Side-chain replacements in a minibinder against a glyoxalase superfamily protein

The site on this target, an Actinomycetota protein of the glyoxalase/bleomycin resistance protein/dioxygenase superfamily, mixes aliphatic and aromatic side chains with histidines and charged groups. A binder has to cover the nonpolar surface without leaving nearby polar groups stripped of water and short of partners.

The target sequence is: MENEDLFTCIDHVAYACPDADEAAKFYIETFGWHEIHREENPEQGILEIMMAPAAELTPDMTQVQMISPISETSTTAKWLEQHNGRAGLHHMAWRVDDIDAVSATLRERGVRLLYDEPKIGTGGNRINFMHPKSGRGVLIELTQYPKNA

The starting design, a helical minibinder of 92 residues, is: GPDELLFKLAKKASPAEAIFAASSYQEYEESGDAEKFYESLVDYLEGLDDKDRGTYMMIHIIREEYKKEFGEEIEVSEETQEEVEKAVEEEQ

In silico complex, binder last:
């Protein structure tokens, strides 16, 4: 069995927390990180803040995605309730160039993916998720960016 | 069981719903509390503002799996019950 490089980088690590704005401010002031983007998603009921260790992104630079609820019915609010109100790692996203090819290889190796076919996520990305048992304690997203300009 | 349920739900779930279901499964793995896993999913789905036929089918699927395992049905509001029944009839 061949070991190929399946992933290009860790695209982001998601932190769920009670107050993403406060968390982002702390990262800026204490660690010197930079806010790249922020967005409220009313349908999901969350505030999302993307943080990077440098003001300009390089293609493979990992970001920290801070998410917090703006609605009591959001997935993030329920997640925090399940985790006793404490902030913590929510999921990690691994970037791939060809999600179909990578998915086939992972399935051959016994990895279970939740979707039969990738779905469209934020920004038009094609995404899938590993079954939690395959992630060995970490929720893993696979994400393929749309064609780059 | 909870394992099979995740795959059944994924066919109908949005990415946000799939992430929540997977996170709830991780909590179940640590606690061993399958009842809480099913109940948390129904609670989340029933609380959504923009529920559609797919949402009610997911509620139905979870309630059927719960009933298979525990012999009881998770209670929902009368409105949800009516919409689940309607969605099930339309699926057939």
């Amino acid at each position: 069995m061949e070991n190929e490089d399946l992933f290009t980088c860790i695209d982001h690590v998601a932190y769920a927390c009670p107050d993403a704005d406060e968390a982002a401010k702390f990262y800026i002031e204490t660690f010197g990180w930079h806010e790249i983007h922020r967005e409220e998603n009313p349908e999901q009921g969350i505030l999302e803040i993307m943080m990077a260790p440098a003001a300009e992104l390089t293609p493979d630079m990992t970001q920290v995605q801070m998410i917090s609820p703006i609605s009591e019915t959001s997935t993030t609010a329920k997640w925090l309730e399940q985790h006793n109100g404490r902030a913590g790692l929510h999921h990690m996203a691994w970037r791939v160039d060809d999600i179909d090819a990578v998915s086939a290889t992972l399935r051959e190796r016994g990895v279970r993916l939740l979707y039969d076919e990738p779905k469209i996520g934020t920004g038009g990305n094609r995404i899938n998720f590993m079954h939690p048992k395959s992630g060995r304690g970490v929720l893993i997203e696979l994400t393929q960016y749309p064609k780059n300009a | 069981g909870p394992d099979e349920l995740l795959f059944k739900l994924a066919k109908k779930a949005s990415p946000a719903e799939a992430i929540f279901a997977a996170s709830s499964y991780q909590e179940y793995e640590e606690s061993g509390d399958a009842e809480k896993f099913y109940e948390s999913l129904v609670d989340y789905l029933e609380g959504l503002d923009d529920k559609d036929r797919g949402t009610y089918m997911m509620i139905h699927i979870i309630r059927e799996e719960y009933k298979k395992e525990f012999g009881e049905e998770i209670e929902v509001s009368e409105e949800t019950q009516e919409e689940v029944e309607k969605a099930v009839e339309e699926e057939q």

All structures and the effects of all replacements are inferred by computation, not measured. Each variant is made from and compared with the template, meaning the best design so far. In the starting design, helix 1 of the binder lies along the target's loop residues R112, L114, Y115 and H131. Helix 2 crosses the target's strand residues H90, I127 and F129 and the surface around them, while helix 3 meets the target helix bearing T75 and K78.

Per the model, A16Y with F20R probably impairs recognition of the target. Both positions lie in binder helix 2, where A16 rests against target Q44 and T75, and F20 against target T75 and K78. The variant has no reliable placement. Tyrosine may be too large for the alanine's space, or arginine may be repelled by K78, but the effects cannot be separated.

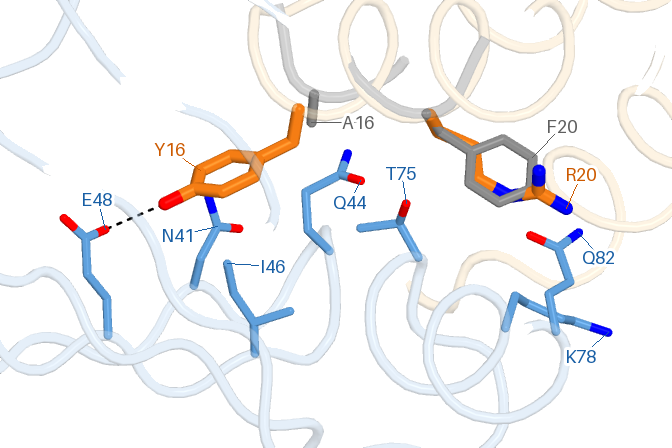
Binder replacements A16Y and F20R near target Q44, T75 and K78, with old side chains gray, new ones orange and target residues blue. Only one of the repeated predictions is pictured each time, with dashes for its possible hydrogen bonds; the text follows the consensus of the predictions, so the two can differ.

With A10K, predicted affinity is diminished versus the template. In binder helix 1, A10 sits against target L114 and Y115 and makes a backbone hydrogen bond to target K119. The lysine variant cannot be positioned with confidence, which suggests that a long, charged side chain does not fit where a methyl group meets nonpolar surface.

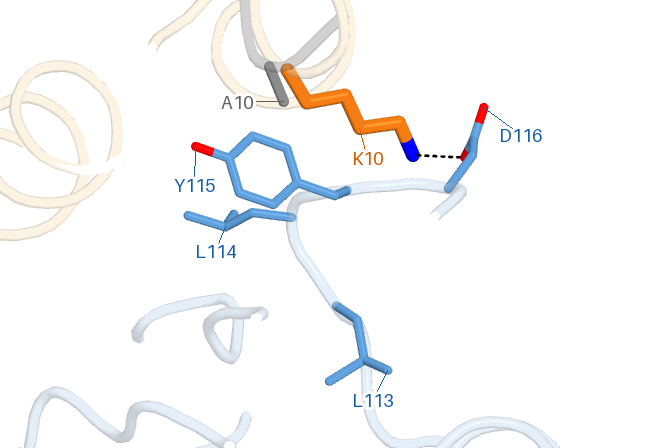
Binder replacement A10K beside target L114, Y115 and D116.

The binder with Y25T is predicted to underperform the template. Its helix 2 tyrosine covers target H131, P132 and K133, and with threonine the binding mode becomes uncertain. Aromatic rings stack well on proline, and a short, branched side chain probably cannot cover the same surface.

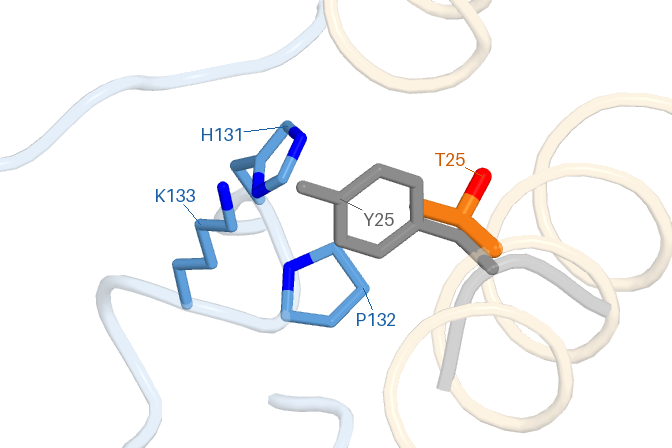
Binder replacement Y25T beside target H131, P132 and K133.

According to the model, S23I probably weakens recognition. S23, in binder helix 2, only grazes target W79 and L139. These nonpolar neighbors might seem to suit isoleucine, but no dependable complex emerges. The gap may be too narrow, although the contacts do not establish a cause.

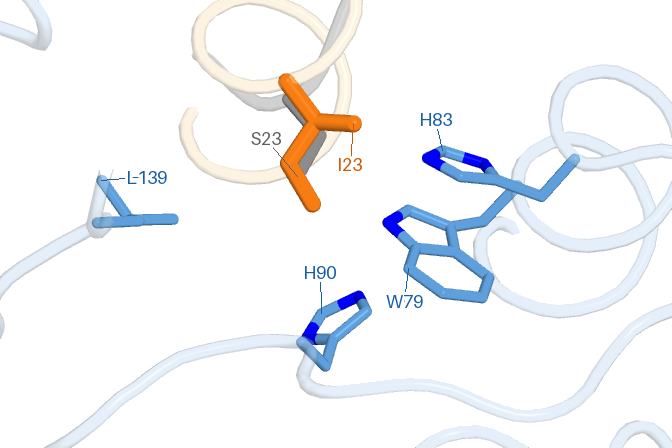
Binder replacement S23I near target W79, H90 and L139.

For L6V, computed affinity falls below that of the template. L6 reaches from binder helix 1 to target H131 and P132, whereas the valine variant has no well-defined position on the target. Valine is also nonpolar, so its shorter reach or its lower preference for helices is the likely problem.

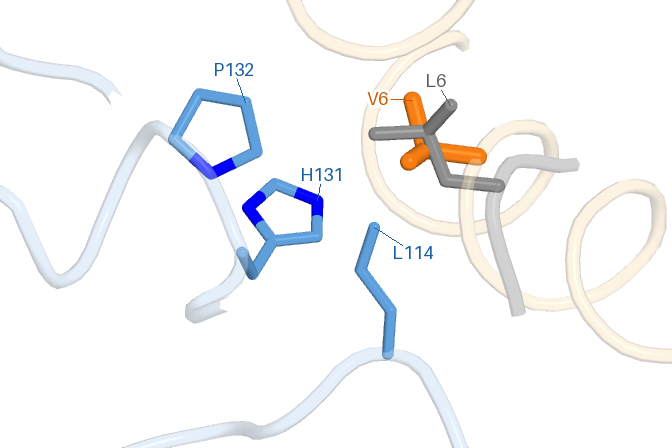
Binder replacement L6V near target L114, H131 and P132.

The binder with S24K is expected to bind less well than the template. S24, in binder helix 2, forms a hydrogen bond to target Q82, and the lysine variant yields no trustworthy arrangement. Lysine can also donate hydrogen bonds, but it may overshoot a partner that lies within reach of a serine.

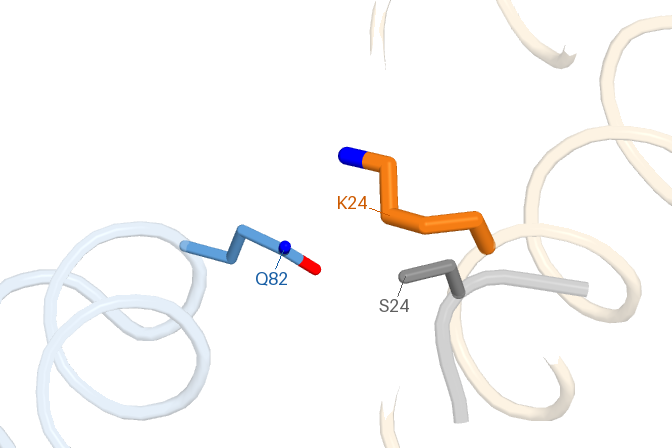
Binder replacement S24K beside target Q82.

Per the model, S14N with E29D probably enhances recognition of the target. In the binder loop before helix 2, S14 only brushes target Y115, whereas N14 makes a backbone hydrogen bond to it. In helix 2, the simple contact of E29 with target K133 becomes a salt bridge from D29, perhaps because the shorter side chain places its carboxylate better. Elsewhere, binder Y44 gains a hydrogen bond to target T75, and binder A10 and A13 lose their backbone bonds to target K119. Either replacement could be responsible, and both enter the template.

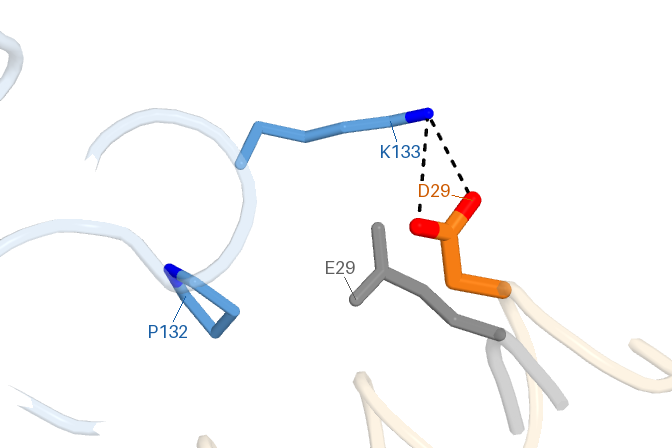
Binder replacement E29D beside target P132 and K133.

With A18M, L48Q and E89K together, predicted affinity improves over the template. In binder helix 2, A18 touches target F129, while M18 also reaches target L114 and Y115. Binder loop position 48 stays at the fringe of target T73, and position 89 in helix 5 has no lasting target contact before or after. Binder L6 gains contact with L114, and binder Y44 loses its hydrogen bond to T75. Flexible methionine filling a nonpolar recess is a plausible explanation, though no variant isolates it. All three replacements are carried forward.

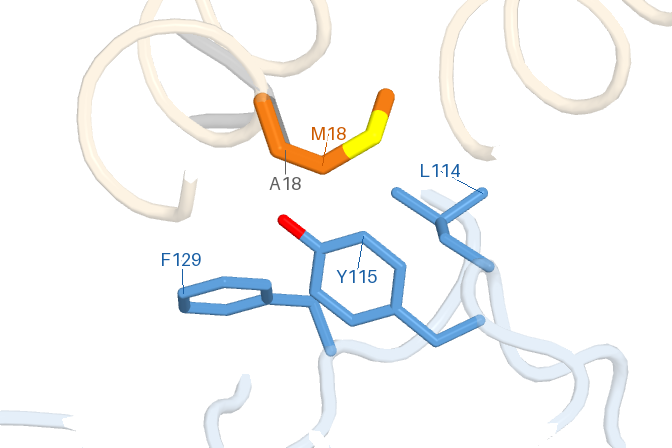
Binder replacement A18M beside target L114, Y115 and F129.

The binder with D3G, F7L and S24Q is predicted to underperform the template by a wide margin. In binder helix 1, D3 forms a salt bridge with target R112, and F7 lies against target R112, L114 and H131. Binder S24 bonds to target Q82. The variant cannot be placed reliably. Loss of the charge pair, loss of the aromatic ring and a longer side chain at position 24 could each contribute.

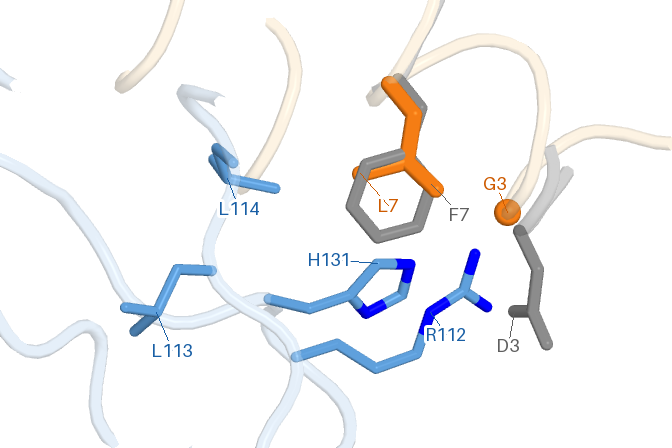
Binder replacements F7L and D3G near target R112, L114 and H131.

In the model, A10L with Q26N probably impairs recognition severely. Binder A10 contacts target Y115, while Q26 in helix 2 lies on target P132 and L139 and hydrogen bonds to the backbone of target G137. No credible complex is obtained. Leucine may crowd position 10, as lysine may have done, and asparagine may be too short to keep the glutamine's contacts.

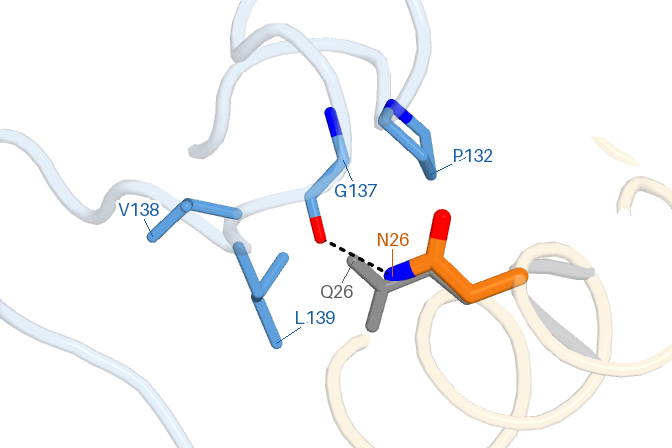
Binder replacement Q26N near target P132, G137 and L139.

With A16G, computed affinity stays at about the template's level. Binder A16 rests on target Q44, whereas glycine only skims target Q44 and T75. The methyl group therefore appears to contribute little. The template keeps its alanine.

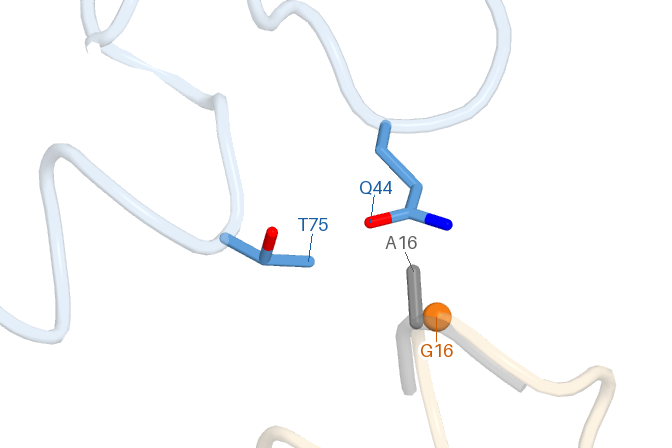
Binder replacement A16G beside target Q44 and T75.

The binder with P15Q and I19A is expected to bind far less well than the template. Both helix 2 residues face the target's strands: P15 contacts target I127 and F129, and I19 contacts target H90, H91 and F129 as well as L139. The variant's placement is unresolved. Alanine may leave a cavity, and glutamine may lack the compact fit of proline at the start of the helix, but their shares of the loss are unknown.

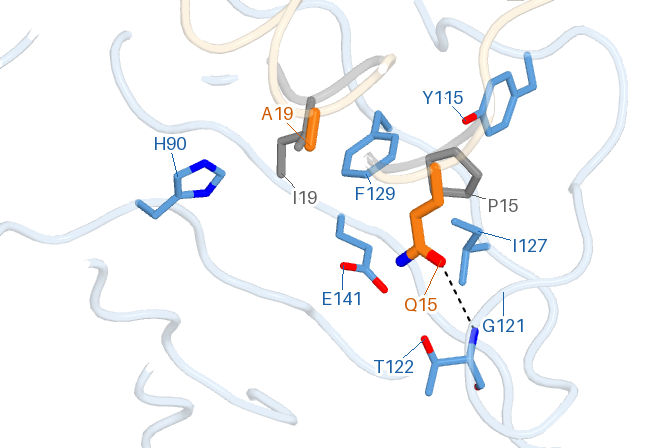
Binder replacements P15Q and I19A near target H90, I127 and F129.

Per the model, F7W with A13M probably impairs recognition of the target. Binder W7 keeps the contacts with target R112 and L114 but trades target H131 for L113. Binder loop position 13 retains its backbone hydrogen bond to target Y115. Binder L6, A10 and I19 lose contact with target H131, Y115 and H91, respectively. The larger ring may shift the binder out of its close fit, although the methionine could also play a part.

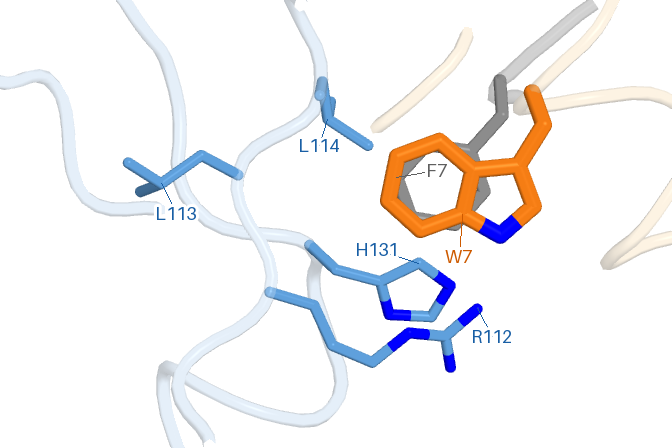
Binder replacement F7W near target R112, L113, L114 and H131.

For Q26L, predicted affinity rises above that of the template. Binder L26 gives up the glutamine's hydrogen bond to the backbone of target G137, but it settles against that residue and keeps the contacts with target P132 and L139. This largely nonpolar patch seems to reward hydrophobic coverage more than a hydrogen bond, which is also consistent with the poor result for the variant containing Q26N. The leucine joins the template.

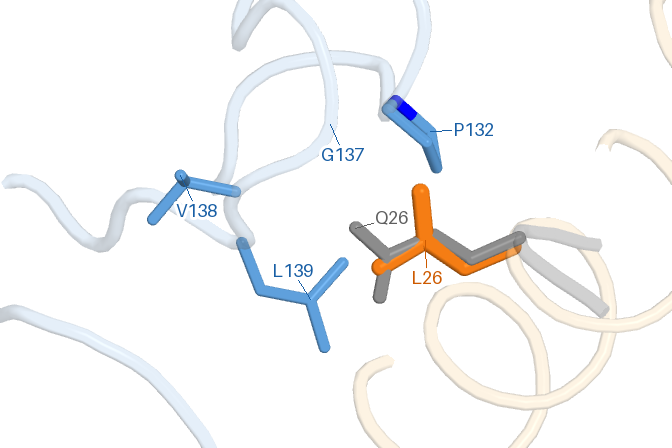
Binder replacement Q26L near target P132, G137, V138 and L139.

The binder with S40T and Y44Q is predicted to underperform the template. In binder helix 3, position 40 remains in marginal contact with target Q82, and Q44 meets target T75 and K78 as the tyrosine does. Binder D49 gains packing and a hydrogen bond with target T73, while binder E27 loses its packing against target H83. Glutamine may cover the surface less well than a ring, but the contacts do not clearly explain the result.

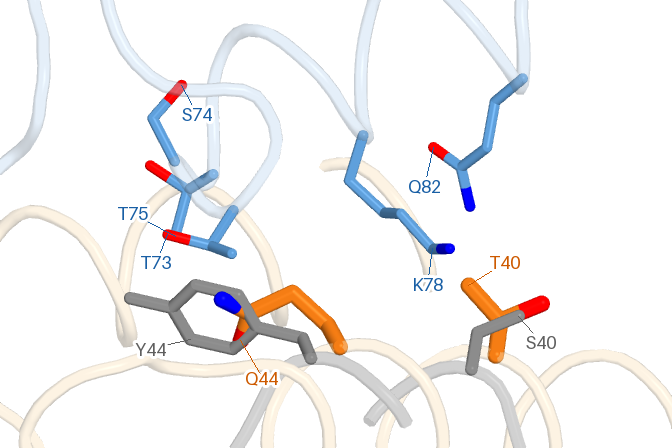
Binder replacements Y44Q and S40T near target T75, K78 and Q82.

According to the model, I19Q with E27V probably enhances recognition. In binder helix 2, Q19 keeps the contacts with target H90 and F129 but loses H91. V27 leans on target Q82, replacing the glutamate's packing and hydrogen bond with target H83. Binder P15 also loses contact with F129. These changes offer no obvious reason for the gain. Glutamine may suit a partly polar site, or removing the glutamate may spare the cost of partly burying a charge. Both replacements are kept.

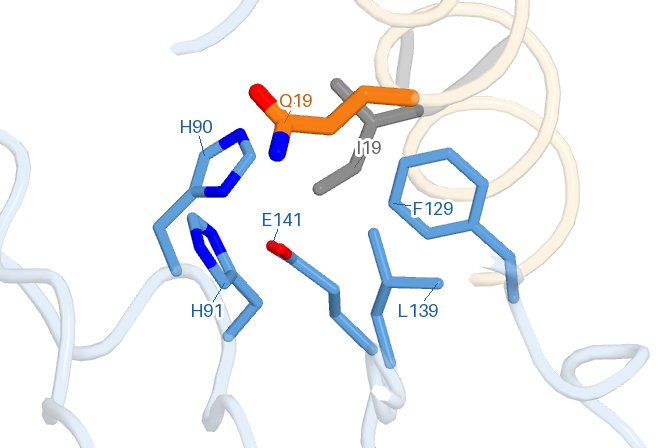
Binder replacement I19Q near target H90, H91, F129 and E141.

The best design overall carries S14N, A18M, I19Q, Q26L, E27V, E29D, L48Q and E89K. It is predicted to bind far better than the starting design, and its interface is modelled with confidence.

Its sequence is: GPDELLFKLAKKANPAEMQFAASSYLVYDESGDAEKFYESLVDYLEGQDDKDRGTYMMIHIIREEYKKEFGEEIEVSEETQEEVEKAVKEEQ

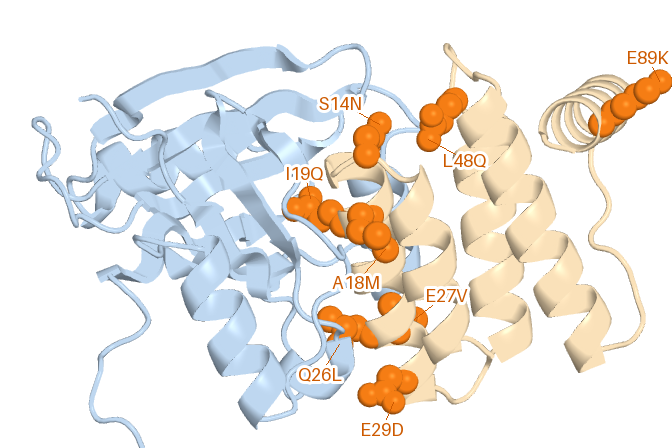
The whole final complex, with the target pale blue, the binder pale orange and the side chains that differ from the start shown as orange spheres.

The predictions favor a binder whose first two helices cover the target's L114, Y115, F129, H131, P132 and L139 with closely fitted, mostly nonpolar side chains. Single replacements support leucine at binder positions 6 and 26 and tyrosine at 25. Combined replacements suggest, less directly, phenylalanine at 7, proline at 15, methionine at 18 and a side chain larger than alanine at 19, where polar glutamine is accepted alongside valine at 27. Around this core, the favored design pairs binder D29, K11 and D43 with the opposite charges of target K133, D116 and K78, respectively. It also links binder positions 13 and 14 to target Y115 through backbone hydrogen bonds, and binder S24 to target Q82.

The predictions also favor keeping binder positions 10, 23 and 24 small, with alanine at 10 and serine at the other two, while position 16 accepts alanine or glycine. They argue against short, branched side chains at 6 and 25. With less certainty, because each was changed together with other residues, they also argue against the replacements tried for the binder's aromatic F7, F20 and Y44.